How does a binder grip a site that offers an exposed strand edge, several acidic side chains and only scattered nonpolar surface? It has to satisfy backbone hydrogen bonds while competing with water for polar groups. Here an 84-residue minibinder faces that problem on a cupin domain-containing protein from Actinomycetota.

Target sequence: MKFEFVTGAPISEEQALREAAEMGLHAIAYDHQQTEDSEVHFHEFNVNIWLISGEAAFATPDGEIYEAKSGCRLSAPAGWLHQELISPTHRLVLGTNIPASEWTQPIDKTEPGMLRA

Starting binder: NYTKLMEKFPNSEGNEAMIQALRYIEEKYAGYKDVRVRSLSKMSDNVFVVKLAVDEYRVMISYDVVTGEVSEFLLSKSRRKLKQ

All structures are modelled, so every effect on binding is a prediction rather than a measurement.

At the start, the binder's first strand pairs with target residues D31 to E36, flanked by salt bridges to target E36, E39 and D108. Each trial mutates the best design so far, called the parent, and only improvements carry forward.

## Trial 1

Problem: Is binding enhanced by K42->M with R80->Q?

Solution: No, predicted binding is greatly diminished. M42 keeps the backbone hydrogen bond to target D31 and adds packing there, while binder position 80 makes no lasting contact either way. Removing two positive charges may weaken attraction to this acidic site.

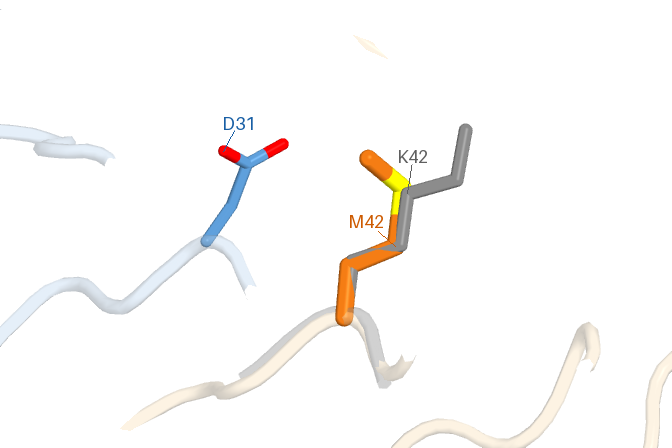
K42->M beside target D31, with the old side chain gray, the new one orange and target residues blue. Only one of the repeated predictions is pictured each time, with dashes for its possible hydrogen bonds; the text counts only contacts that most of the models share.

## Trial 2

Problem: Do L40->Y and K42->F tend to improve or spoil binding?

Solution: They are predicted to spoil it badly. Both positions keep their backbone pairing, and the rings rest against target T35 and D31 respectively. However, binder S39 loses its hydrogen bond to T35, suggesting that the bulk disturbs the strand's fit.

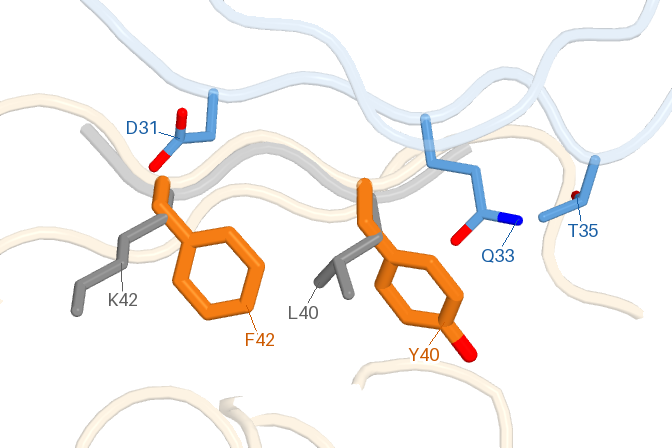
L40->Y and K42->F with target D31, Q33 and T35.

## Trial 3

Problem: Is binding lost with R38->L and L40->P?

Solution: Yes, modelled binding declines steeply, and no reliable bound arrangement emerges. In the parent, L40 pairs with the backbone of target Q33. Proline lacks an amide hydrogen and fits strands poorly, making it the likely cause.

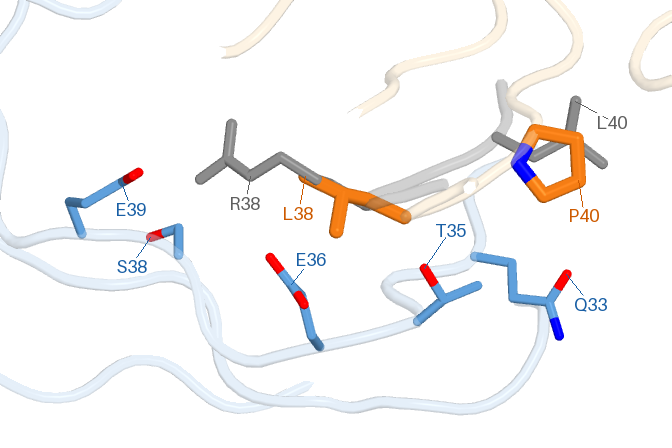
R38->L and L40->P laid onto the parent's pose, near target Q33, T35, E36 and E39.

## Trial 4

Problem: Should I worry about K42->R with A53->N?

Solution: Yes, binding is predicted to worsen greatly. R42 keeps the backbone bond to target D31, and N53 newly grazes target E36. The binder shifts: its R36 stops packing against E36, its R38 loses the salt bridge there, and its S39 loses the bond to target T35.

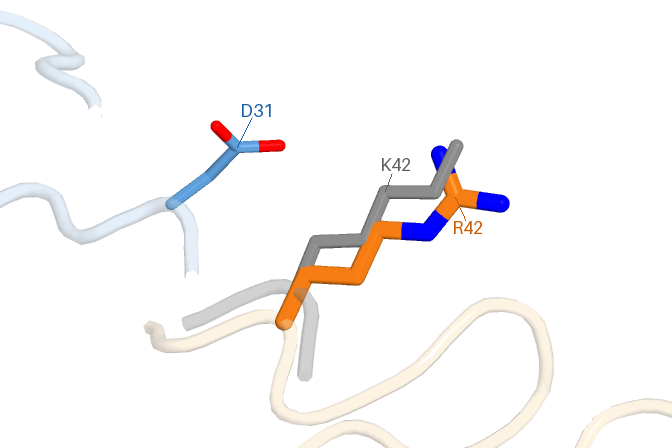
K42->R beside target D31.

## Trial 5

Problem: Do S39->L and R58->N enhance binding?

Solution: No, computed binding is sharply diminished, and the binder cannot be placed with confidence. The parent's S39 sits against target Q34, and its R58 pairs with target E39. Crowding by leucine, loss of the charge, or both could be responsible.

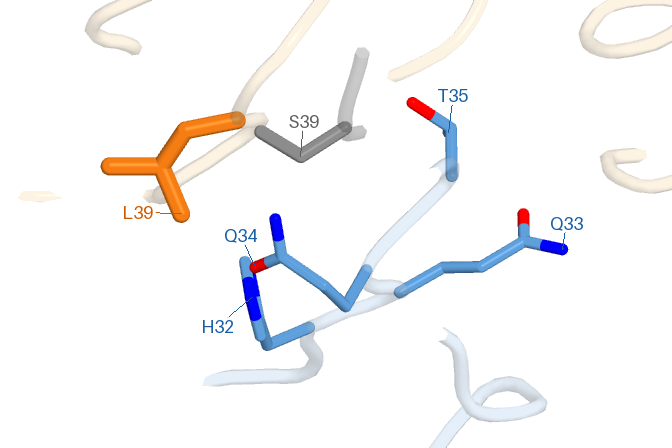
S39->L with target H32, Q33, Q34 and T35.

## Trial 6

Problem: Would L40->S, R58->Y and K81->G improve binding or spoil it?

Solution: They spoil it severely in the model. S40 still pairs with target Q33, and binder position 81 stays unengaged. Y58 trades the salt bridge to target E39 for a hydrogen bond and packing, perhaps a poor exchange. Target T35 gains contact with binder M18 but loses its bond to binder S39.

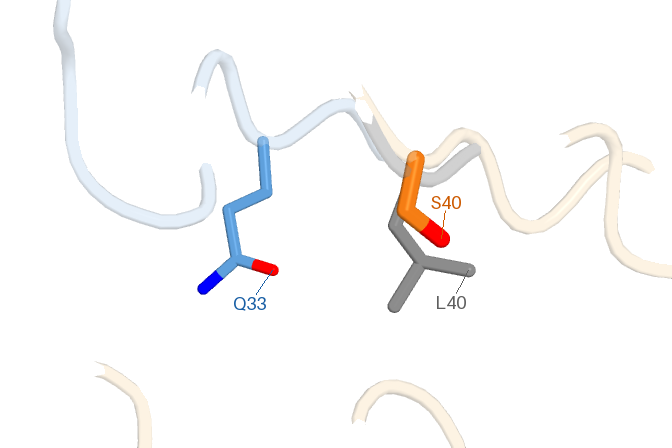
L40->S beside target Q33.

## Trial 7

Problem: Is binding lost with R38->K, K42->I and R58->K?

Solution: Yes, predicted binding falls far, leaving no trustworthy pose. The parent's arginines form salt bridges to target E36 and E39, whose geometry lysine may not reproduce. Isoleucine also removes a charge near target D31, so the cause is unresolved.

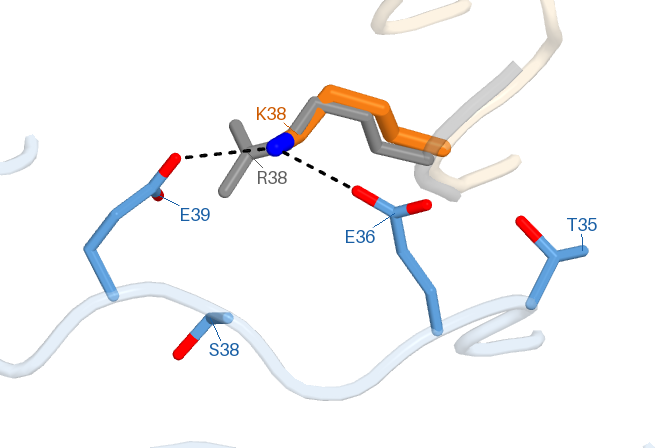
R38->K with target T35, E36, S38 and E39.

## Trial 8

Problem: Is binding enhanced by L40->Y, K42->N and M60->E?

Solution: No, it is expected to be much weaker, and the binder's placement becomes uncertain. Two mutations alter residues paired with target Q33 and D31. The third replaces a methionine that grazes target I107 with an acid, which may suit that nonpolar neighbour poorly.

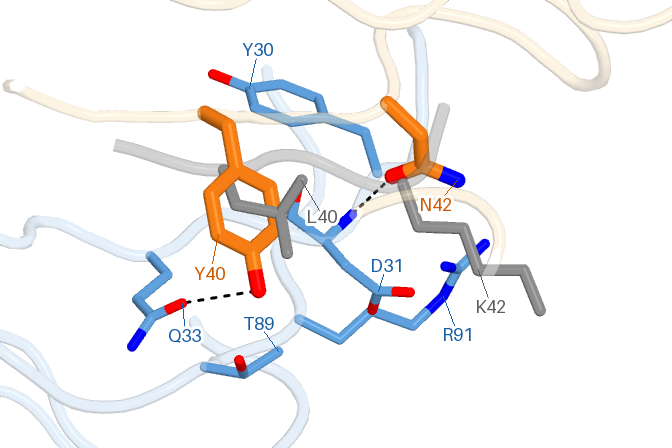
L40->Y and K42->N with target Y30, D31, Q33, T89 and R91.

## Trial 9

Problem: Do R38->L and S78->D enhance binding?

Solution: Yes, predicted binding is enhanced, and this becomes the parent. L38 gives up salt bridges to target E36 and E39 but keeps the backbone pairing with T35 and E36 and the packing against E36. It adds a backbone hydrogen bond to target Q34, while binder S39 loses its bond to T35.

Those salt bridges therefore seem dispensable, with leucine perhaps standing in for arginine's hydrocarbon stem. Binder D78 makes no lasting contact, but neither mutation is tested alone.

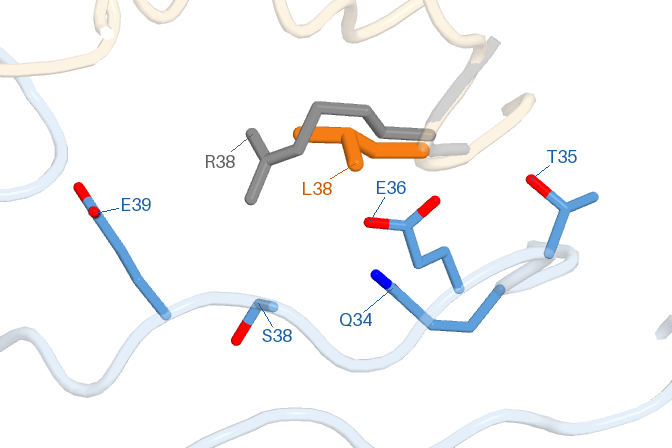
R38->L with target Q34, T35, E36 and E39.

## Trial 10

Problem: Do L38->F, S39->R and L40->R tend to help or harm binding?

Solution: They are predicted to harm it greatly, and no dependable complex emerges. These consecutive positions meet target Q33 to E36 in the parent. Three larger side chains may prevent the close approach that backbone pairing needs.

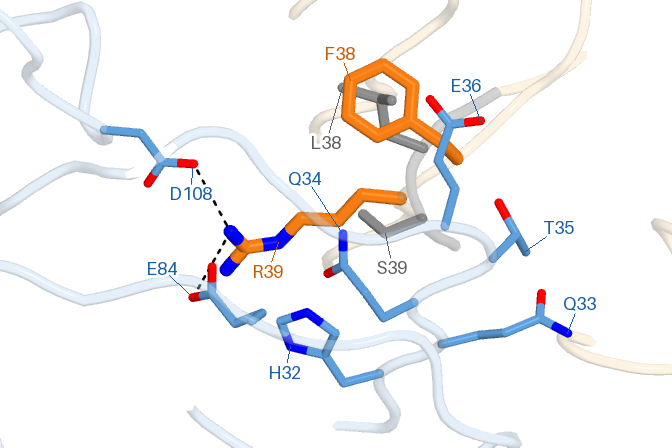
S39->R and L38->F near target H32, Q33, Q34, T35 and E36.

## Trial 11

Problem: Is binding lost with L38->F, L74->F and L75->I?

Solution: Yes, modelled binding declines. F38 keeps leucine's contacts, which points to the binder's fourth strand. There F74 lies against target Q105 and P106 but loses a backbone hydrogen bond to Q105, and I75 loses both pairing and packing with target D108.

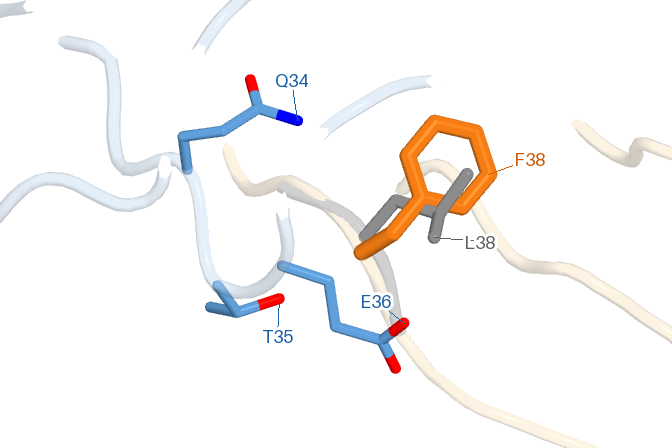
L38->F with target Q34, T35 and E36.

## Trial 12

Problem: Should I worry about S12->H, K42->R and K51->Y?

Solution: No, they seem to leave predicted binding alone, and the parent stays. Binder position 12 remains unengaged, and R42 keeps the backbone bond to target D31. Y51 meets target D108 more fully than lysine does, while binder L74 loses packing against target Q105, so the changes may cancel.

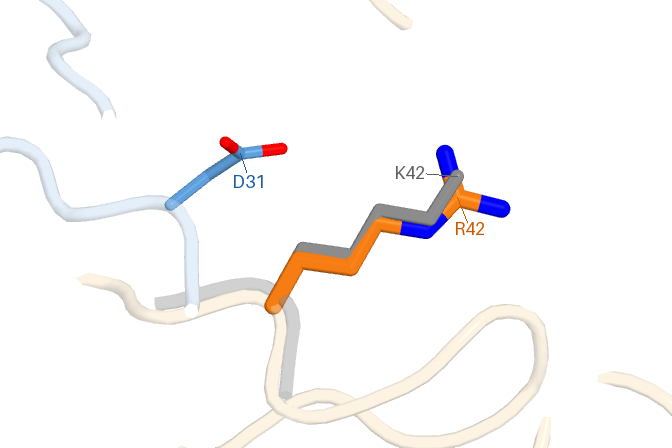
K42->R next to target D31.

## Trial 13

Problem: Is binding enhanced by G14->D with F73->K?

Solution: No, computed binding is essentially unaltered, and neither is kept. Where F73 only skims target Q105, K73 lies against Q105 and I107. Binder F9 and L75 also gain packing, with target T89 and I107 respectively. However, D14 puts a negative charge near target D31, which may offset these gains.

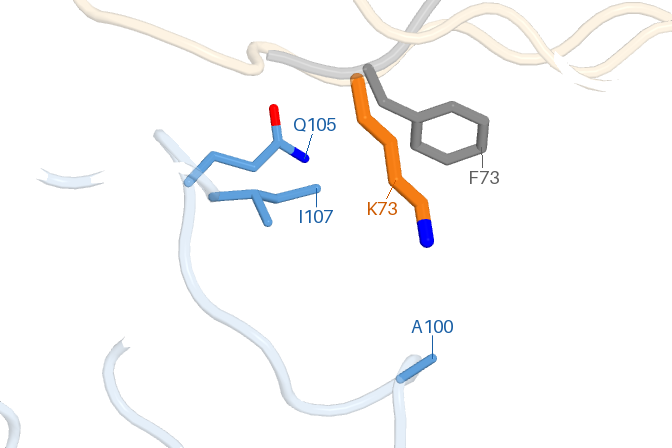
F73->K with target A100, Q105 and I107.

## Trial 14

Problem: Would R36->H and S39->T improve binding or spoil it?

Solution: They are expected to spoil it badly. H36 exchanges a salt bridge and packing with target E36 for a hydrogen bond. T39 adds contact with target H32, as binder L75 does with target I107. Yet binder L38 loses backbone bonds to target Q34 and E36, suggesting that the pairing frays, and binder L74 loses packing against target Q105.

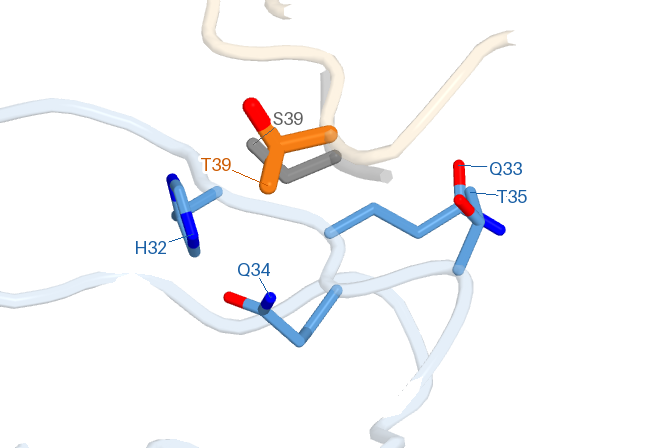
S39->T with target H32, Q33, Q34 and T35.

## Trial 15

Problem: Is binding lost with K42->H, F73->L and L75->H?

Solution: Yes, it declines in the model. Binder positions 42 and 73 keep their contacts, but H75 loses backbone pairing and packing with target D108 and merely brushes target Q105. As in trial 11, releasing D108 is a plausible cause.

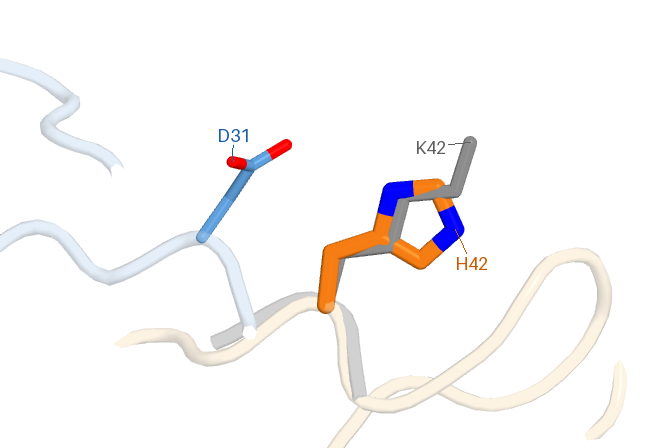
K42->H beside target D31.

## Trial 16

Problem: Should I worry about K51->R, F73->K and R79->K?

Solution: No, they are predicted to enhance binding, and all three carry forward. K73 again turns a glancing contact into packing against target Q105 and I107, probably through its long hydrocarbon stem. Binder position 51 moves its light touch from target D108 to H32, K79 newly grazes target E111, and binder L38 loses its bond to target Q34.

Without trial 13's added acid, the K73 packing may now pay off, although the other two mutations could contribute.

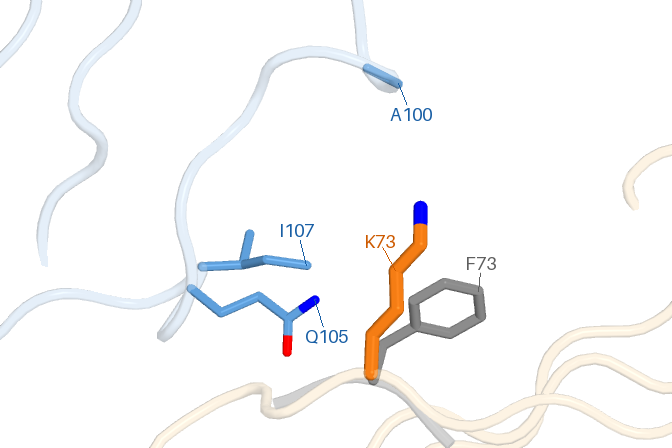
F73->K near target A100, Q105 and I107.

## Trial 17

Problem: Is binding enhanced by R36->V, M43->L and K73->L?

Solution: No, predicted binding is greatly diminished. L43 rests against target Y30 as methionine does, but V36 touches target E36 without a salt bridge, and L73 leaves target Q105 and I107. The binder shifts, and its L74 and L75 lose backbone pairing with I107. The change at either 36 or 73 could drive this.

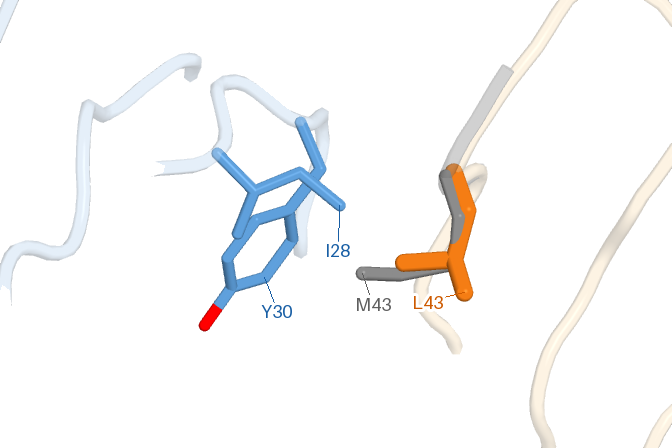
M43->L with target I28 and Y30.

## What this target wants

The best design is that of trial 16, carrying R38->L, K51->R, F73->K, S78->D and R79->K. It is predicted to bind better than the start, with a confidently modelled interface.

Final binder: NYTKLMEKFPNSEGNEAMIQALRYIEEKYAGYKDVRVLSLSKMSDNVFVVRLAVDEYRVMISYDVVTGEVSEKLLSKDKRKLKQ

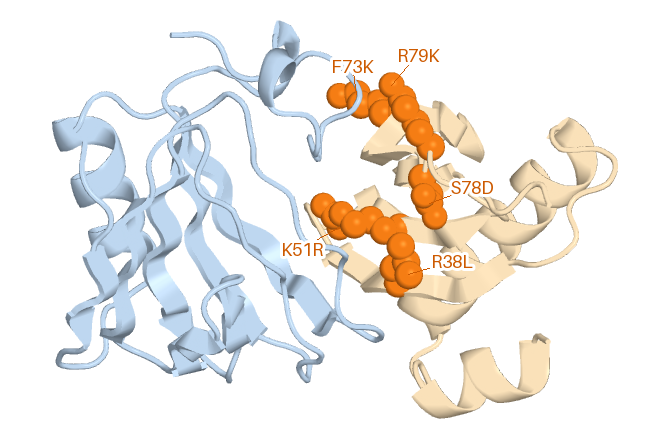
The final complex, target pale blue and binder pale orange, with side chains that differ from the start as orange spheres.

The predictions favor two stretches of backbone pairing. In the first, binder L38, L40 and K42 follow target D31 to E36, with a small serine at 39 against target Q34, and S41 and M43 against target Y30. Position 38 needs no charge, and 42 appears to tolerate arginine. In the second, binder leucines 74 and 75 pair with target I107 and D108, beside a long, flexible lysine at 73. Arginines at binder positions 36 and 58 supply salt bridges to target E36 and E39.

Because mutations come in groups, the cautions are inferences. The predictions argue against enlarging binder S39, replacing L40 or L75, and giving up R36 or R58. Above all, they disfavor extra side-chain packing that comes at the cost of pairing between the two backbones.